Client: The target is carbon monoxide dehydrogenase subunit G from Planctomycetota, or possibly one domain of it.

Target sequence: MQPFAGERIFALPPDQLWPKLRDAAFLATCIPDGTPRAGATRDRAVCTVRPGFSFMRGTLDVTIEVLGGDESTTLRFSQKSKGIGSSSEVETSLTLTPHEQGTKVVWQAEVKTLSGLLKMVPGGLIRGSANKVIEDVWMGVAKKLV

Starting minibinder: SREERDRELRRLQRKYFIWQILYAIYRAARRAYRASGSEEDREKYEEVEEILEEMRPEGRELREQIRRLEEERR

Predicted structure:
Amino acid sequence: MQPFAGERIFALPPDQLWPKLRDAAFLATCIPDGTPRAGATRDRAVCTVRPGFSFMRGTLDVTIEVLGGDESTTLRFSQKSKGIGSSSEVETSLTLTPHEQGTKVVWQAEVKTLSGLLKMVPGGLIRGSANKVIEDVWMGVAKKLV
Amino acid sequence: SREERDRELRRLQRKYFIWQILYAIYRAARRAYRASGSEEDREKYEEVEEILEEMRPEGRELREQIRRLEEERR
């Protein structure tokens, strides 16, 4: 599946922003419609997502795992989603550079796997939804840093 | 305010994308269960049909809400 990307400016400098983004437990608190589970660590967190549809018979679990990175400059992490007879894995790479008094984050995400009925969903819908979720996560991060 | 409206519009658009994905998933499941012909899959077909019936008005409502906010933003 074709990668998708974007960028966002944050007010914190890289050495202050990077520790927040490196923290899987913190990122889990920024997922829209999500409830973080207990037992989160800086390396791994699980969030239960309820999008608020009356028809849903279950929930979606999102697992965030930090894969690595160079302090203050890069990060890689994965998001594995499971629920509704389907699963997906997205890997996200970040590059942080100084920008004025803050940080410019350039991000790139790639869908690594799709399983079950998700394989039959048009790729444009998957990319569109993922992009909206990622942007909302970034807005959540920015709001919590203020 | 304009910022509050734009935030709500983004939230609704995200929810609608998720709705579209779920709708496509359940429709694919319905096709598979219908084609199977097995008794077990006939029960699953009926369950999926009920879910799809519940989904349609919710999707319509999301579209209407998005359209209304887009007109206000204009």
């Amino acid at each position: 599946m074709q990668p998708f990307a974007g960028e966002r400016i944050f007010a914190l400098p890289p050495d202050q922003l990077w520790p927040k983004l490196r923290d899987a437990a913190f990122l889990a608190t920024c997922i829209p419609d999500g409830t973080p589970r207990a037992g989160a660590t800086r390396d791994r967190a699980v969030c239960t997502v309820r999008p608020g549809f009356s028809f849903m018979r279950g929930t979606l679990d999102v697992t965030i795992e930090v894969l690595g990175g160079d302090e203050s400059t890069t990060l890689r992490f994965s998001q594995k989603s499971k629920g509704i007879g389907s699963s997906s894995e997205v890997e996200t790479s970040l590059t942080l550079t100084p920008h004025e008094q803050g940080t410019k984050v350039v991000w790139q995400a790639e869908v690594k796997t799709l399983s079950g009925l998700l394989k039959m969903v048009p790729g444009g819908l998957i990319r569109g939804s993922a992009n909206k979720v990622i942007e909302d996560v970034w807005m959540g991060v920015a709001k919590k840093l203020v | 305010s304009r910022e509050e409206r734009d935030r709500e519009l983004r939230r609704l658009q995200r929810k609608y994308f998720i709705w579209q994905i779920l709708y496509a998933i359940y429709r694919a499941a319905r096709r598979a269960y219908r084609a199977s012909g097995s008794e077990e899959d006939r029960e699953k077909y009926e369950e999926v049909e009920e879910i799809l019936e519940e989904m349609r008005p919710e999707g319509r409502e999301l579209r209407e809400q998005i359209r209304r906010l887009e007109e206000e933003r204009r």

Consultant: All structures and binding changes here are computed predictions, not laboratory measurements.

Client: The first round makes R14M/E58D in the binder. What happens?

Consultant: The pair is expected to hurt. R14, on the binder's first helix, forms salt bridges with the target's D33 and D136, which neutral methionine cannot do. E58, on the second helix, hydrogen-bonds to target S54 and lies against F53 and F55, and aspartate has less reach. The variant has no reliable placement, so either loss could be responsible.

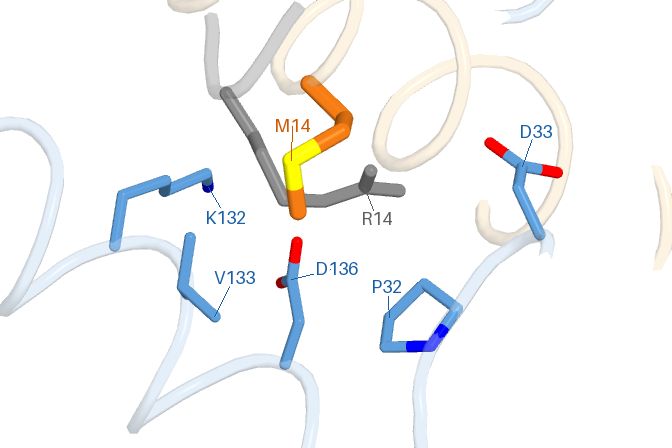
R14M near target D33, K132 and D136, with the old side chain gray, the new one orange and target residues blue. Here and below, any dashes link polar atoms that lie close in one sampled model; the discussion ignores those that don't recur across predictions.

Client: What about Q13M/L22I?

Consultant: That is expected to hurt. Binder Q13 hydrogen-bonds to target K132, while L22 nestles against target F53, F55 and I84. Methionine gives up the polar amide, and isoleucine branches closer to the backbone. Either might disturb the fit, but the predicted complex is too uncertain to say.

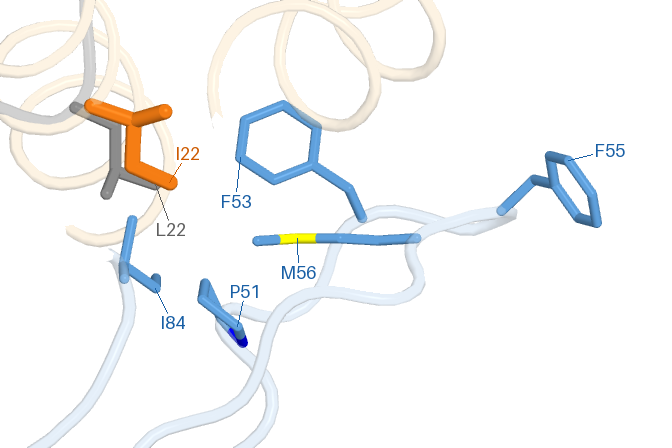
L22I beside target F53, F55 and I84.

Client: And R14L/K15Y?

Consultant: These edits are expected to hurt, and they leave no dependable binding geometry. Leucine cannot pair with the target's aspartates as R14 does. Binder K15 hydrogen-bonds to the backbone of target G52 and touches F53, a role that a rigid tyrosine may struggle to fill.

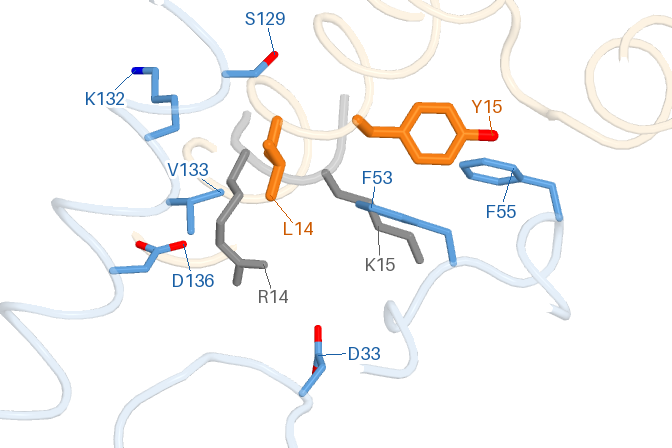
R14L/K15Y with target D33, F53 and D136.

Client: How does R14Y/Y26K/E58Q fare?

Consultant: It is expected to hurt, so the starting design remains the parent sequence. The binder loses R14's positive charge, the Y26 ring that rests on target I84, and E58's negative charge near target S54. With no trustworthy placement to inspect, the blame cannot be divided.

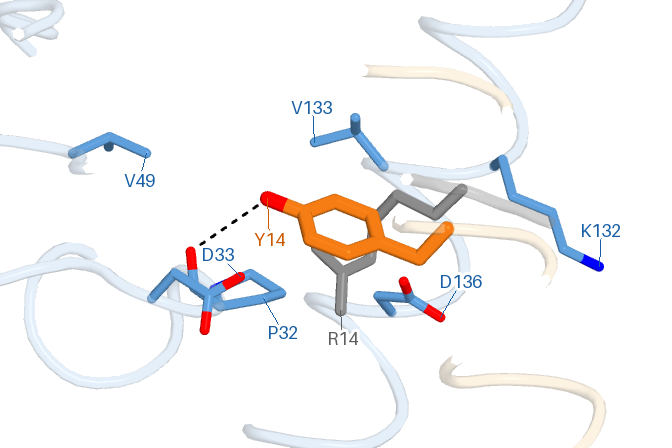
R14Y near target P32, D33 and D136.

Client: What does R10S/F17L do?

Consultant: It is expected to help, and both edits enter the parent sequence. Binder R10 forms a salt bridge with target D136 but also sits near the positive K132. Serine hydrogen-bonds to both, plausibly relieving repulsion. Binder L17 keeps phenylalanine's contacts with target S129 and K132, though not G128. Elsewhere, binder Y26 leaves target I84, and binder R7 comes near the like-charged target K143.

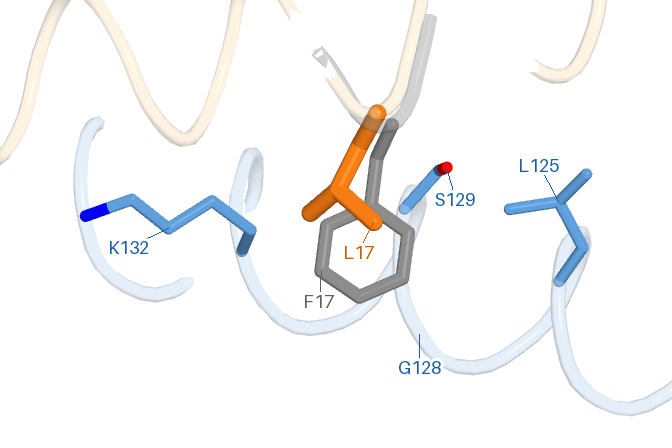
F17L beside target G128, S129 and K132.

Client: What comes of R7E/I18V/L22F/E54K?

Consultant: This set is expected to help and is carried forward. Binder E7 turns the like-charge encounter with target K143 into a salt bridge, an appealing explanation, though it is not isolated. V18 keeps target F53 but loses P51. F22 trades target F53 for M56 and I84 while retaining F55. Binder position 54 goes from grazing the target to making no lasting contact. The gain comes despite other losses, including binder S10's hydrogen bond to target D136.

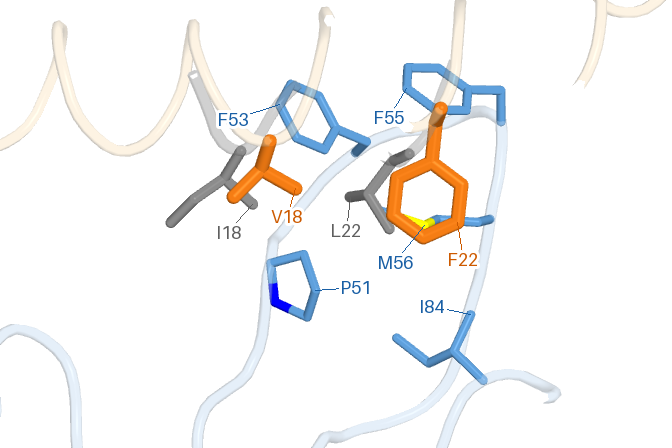
L22F/I18V among target P51, F53, F55, M56 and I84.

Client: What is the verdict on K15V/W19I/F22Y?

Consultant: Together they are expected to hurt. Binder V15 still touches target F53 but cannot make lysine's hydrogen bond to the G52 backbone. I19 loses tryptophan's contacts with target F53 and F55, and Y22 only skims target M56 and I84. Binder L62 also leaves F53. The hold on this hydrophobic loop seems to loosen generally.

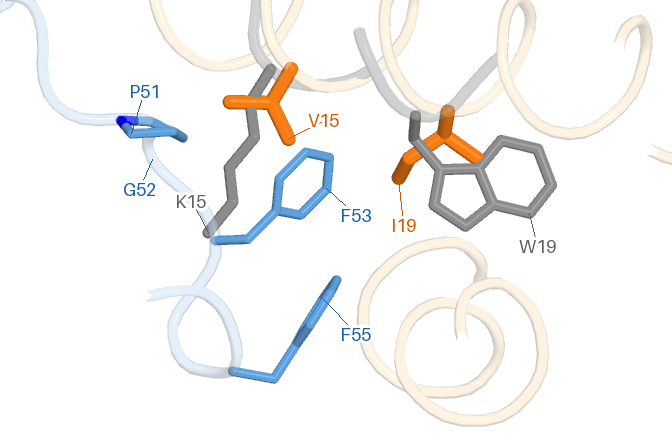
K15V/W19I near target G52, F53 and F55.

Client: Suppose the edits are E7R/K15F.

Consultant: They are expected to hurt. Binder R7 again faces target K143 with a like charge, in place of the salt bridge. F15 touches target D33 and F53 but forfeits the hydrogen bond to G52. Each edit removes a polar interaction, and either could account for the decline.

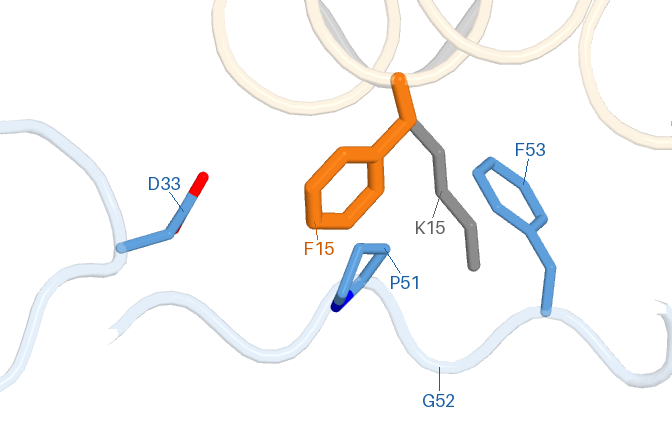
K15F with target D33, G52 and F53.

Client: And the round with A28I/L62I?

Consultant: This one is expected to hurt. The edited binder residues keep their partners, target M120 for position 28 and target F53 for position 62. The changes lie elsewhere: binder W19 leaves target F53 and F55, and binder F22 leaves F55, while binder I25, K54 and M55 gain contacts. Perhaps the new branched side chains shift how the helices sit.

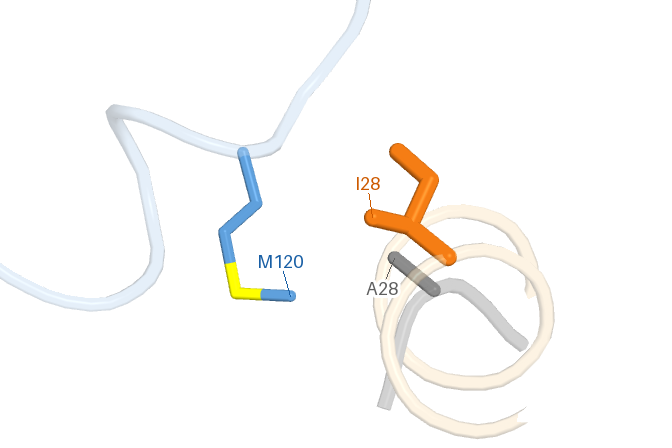
A28I beside target M120.

Client: Where does W19F/Q20L lead?

Consultant: It is expected to help and becomes the parent sequence. Binder L20 meets target L125 as glutamine does, but offers a better hydrophobic match. F19 only brushes target F53, where tryptophan engages F53 and F55. Binder I51 and K54 pick up target F55, and binder K44 reaches target M120. Meanwhile, binder F22 loses target F55 and I84, and E58 loses a hydrogen bond to target S54. With so much rearranged, neither edit can take sole credit.

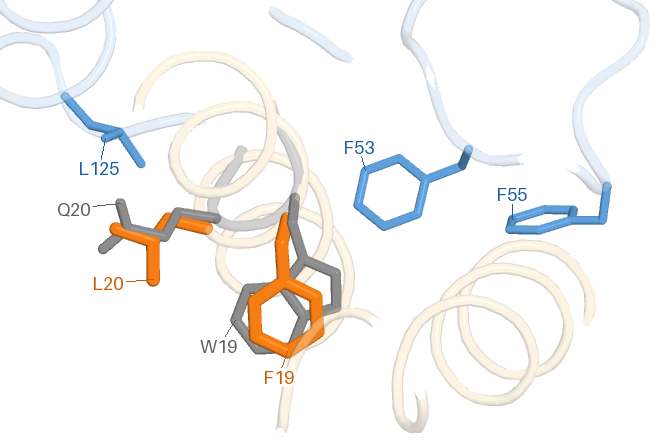
W19F/Q20L with target F53, F55 and L125.

Client: How about F22W/A24L/E58Q?

Consultant: The combination is expected to hurt. Binder W22 adds target I84 and L117 to its M56 contact, and L24 presses on target P122 and L125, which alanine only grazes. Q58 stays against target F53. However, binder L20 loses target L125, so the added bulk may displace a useful contact.

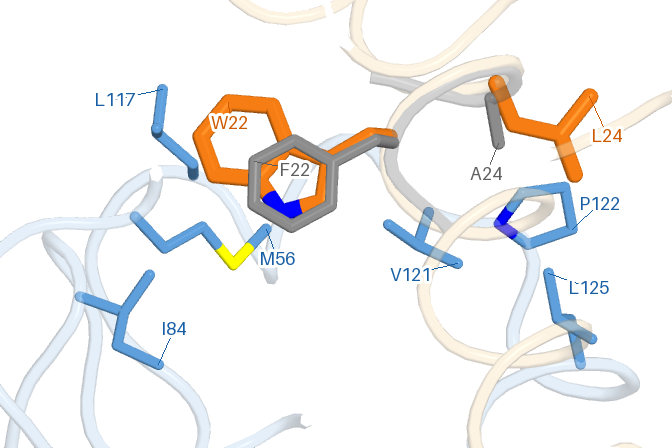
A24L/F22W near target M56, I84, L117, P122 and L125.

Client: What do the predictions say about I21L/M55R?

Consultant: It is expected to hurt badly. In the parent sequence, binder I21 fits against target V121 and L125, and binder M55 against target F53, F55 and M56. Leucine changes the shape at one hydrophobic patch, and arginine brings a charge into the other. I suspect the charge, but the edits come together and the variant has no credible placement.

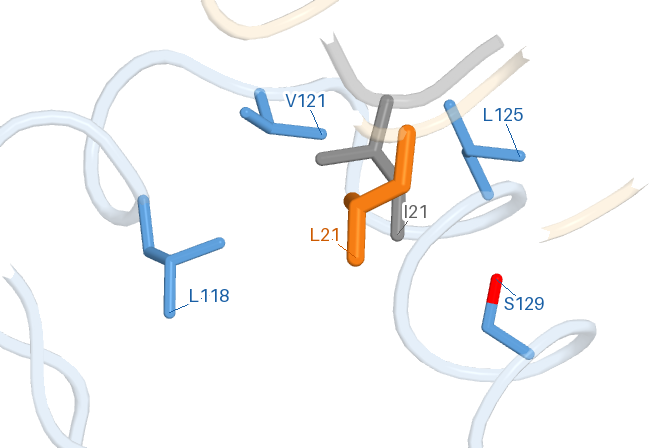
I21L beside target L118, V121 and L125.

Client: What is the effect of Q13E/K54R/E70K?

Consultant: It is expected to make little difference, so the parent sequence stays. Binder E13 replaces a hydrogen bond to target K132 with a salt bridge, R54 touches target F55 as lysine does, and position 70 remains off the interface. An added charge pair need not pay off, perhaps because glutamine already serves that lysine well.

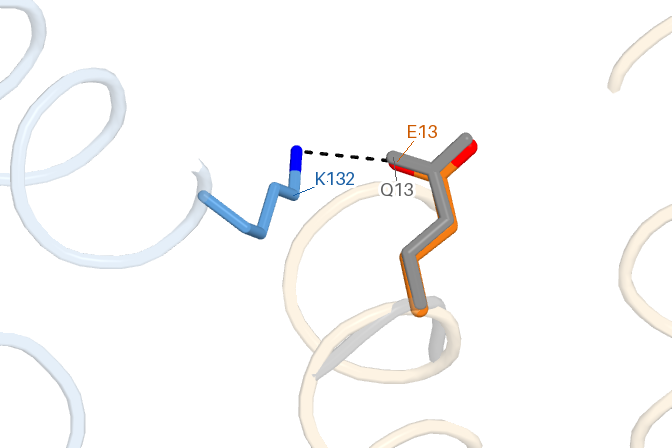
Q13E beside target K132.

Client: And Y23Q/A28S/G59A?

Consultant: These are expected to help, and all are kept. Binder positions 23 and 59 have no stable target contact before or after, and S28 touches target M120 as alanine does. Binder A24 regains target V121. The contacts explain little here. Alanine favors a helix more than glycine does and may steady the binder, but that is an inference.

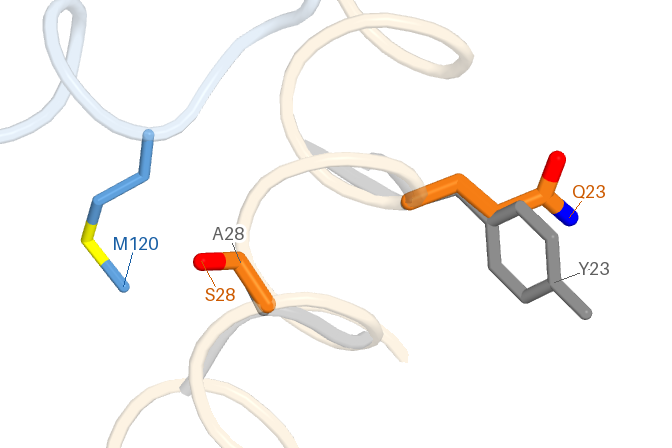
A28S/Y23Q with target M120.

Client: What follows from R14F/L20M/E58I?

Consultant: That round is expected to hurt. Binder F14 touches target V133, giving up arginine's salt bridges to D33 and D136 and its contacts with P32 and K132. M20 keeps target L125, and I58 adds target F55 to F53, while binder I21 loses target V121 and I51 loses F55. Every replacement of R14 so far accompanies a setback, which suggests its charge matters, although other edits are always present.

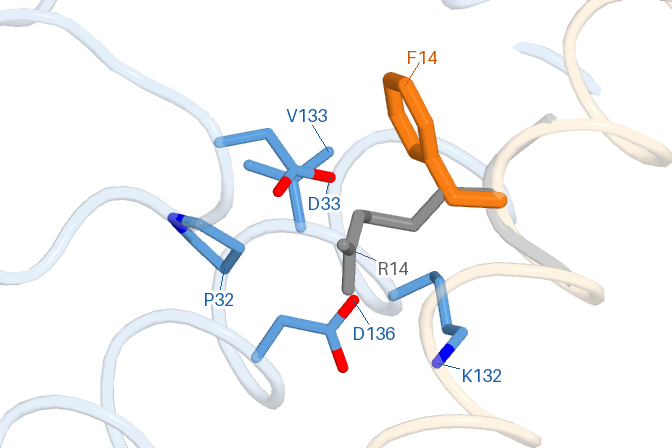
R14F near target D33, V133 and D136.

Client: How does E50R/R63K/E64R compare with the parent sequence?

Consultant: It is expected to leave binding about the same and is not kept. These positions on the binder's second helix make no lasting target contact in either version, so the charge reversals probably have little to act on.

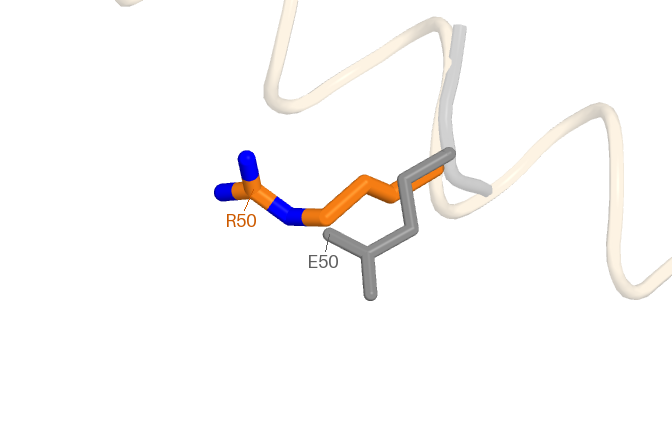
E50R, with no target residue close enough to be drawn.

Client: And D6E/E49K/Q65R?

Consultant: The expected effect is neutral, and the parent sequence is unchanged. None of these binder residues engages the target consistently, before or after. Exchanging one polar side chain for another seems tolerated here.

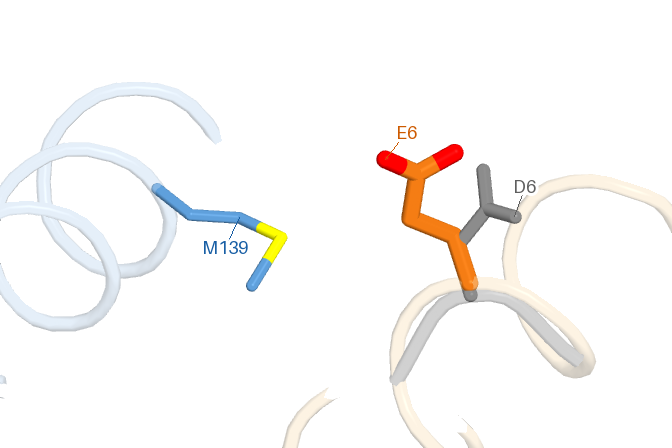
D6E with target M139.

Client: What about L62T/R74Q?

Consultant: Little change is expected, and the edits are not adopted. Binder T62 drops leucine's contact with target F53, and position 74, at the binder's tail, stays clear of the target. Binder E58 gains a contact with target S54, while I21 loses target V121. The L62 contact therefore looks dispensable in this setting.

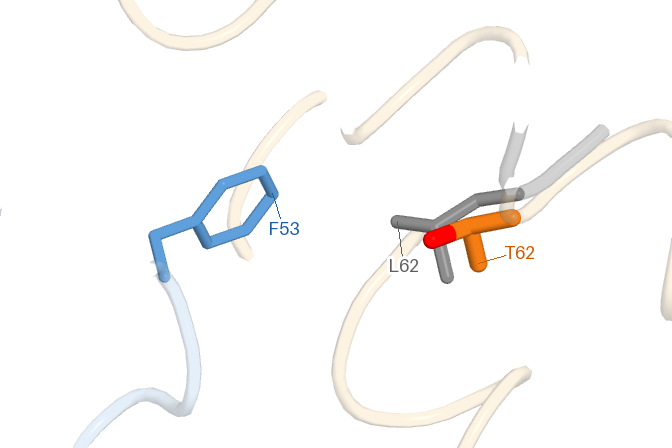
L62T near target F53.

Client: Which design comes out best overall?

Consultant: The one from the Y23Q/A28S/G59A round, which also carries R10S/F17L, R7E/I18V/L22F/E54K and W19F/Q20L. It is predicted to bind far better than the start, with a confidently modelled interface.

Final sequence: SREERDEELSRLQRKYLVFLIFQAIYRSARRAYRASGSEEDREKYEEVEEILEKMRPEARELREQIRRLEEERR

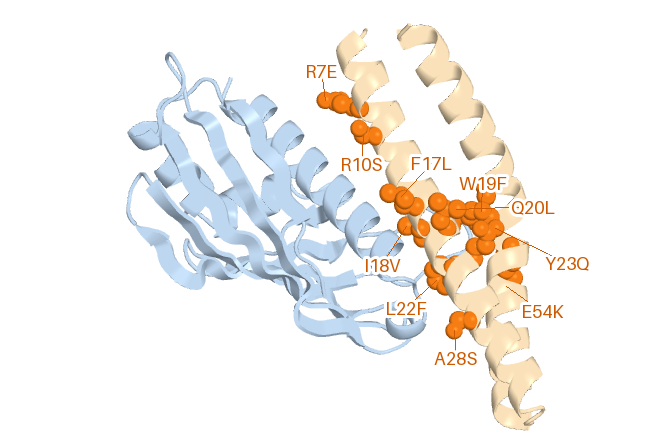
The whole final complex, with the target pale blue, the binder pale orange and side chains that differ from the start as orange spheres.

Client: So what does this target want from a binder?

Consultant: The predictions favor matched polar groups along the early part of the first helix. Binder E3 and E7 pair with target K143, and R14 bridges target D33 and D136. Target K132 takes hydrogen bonds from a small S10 and from Q13, where glutamate also appears acceptable, and L17 lies against it. Binder K15 supplies a hydrogen bond to the target's G52 backbone.

They also favor moderately sized hydrophobic side chains on two patches. Binder L20, I21, A24 and I25 cover the target's L117, M120, V121 and L125, with a small residue at binder position 28. Binder V18, F22, I51 and M55 cover the target's F53, F55 and M56, flanked by binder K54 and E58.

The predictions weigh against replacing binder R14 or K15 with hydrophobic residues, facing target K143 with a positive charge, charging binder position 55, and adding bulk at 24 or 28. Polar swaps away from the interface are expected to do little. Because every round combines edits, these preferences for individual positions remain inferences.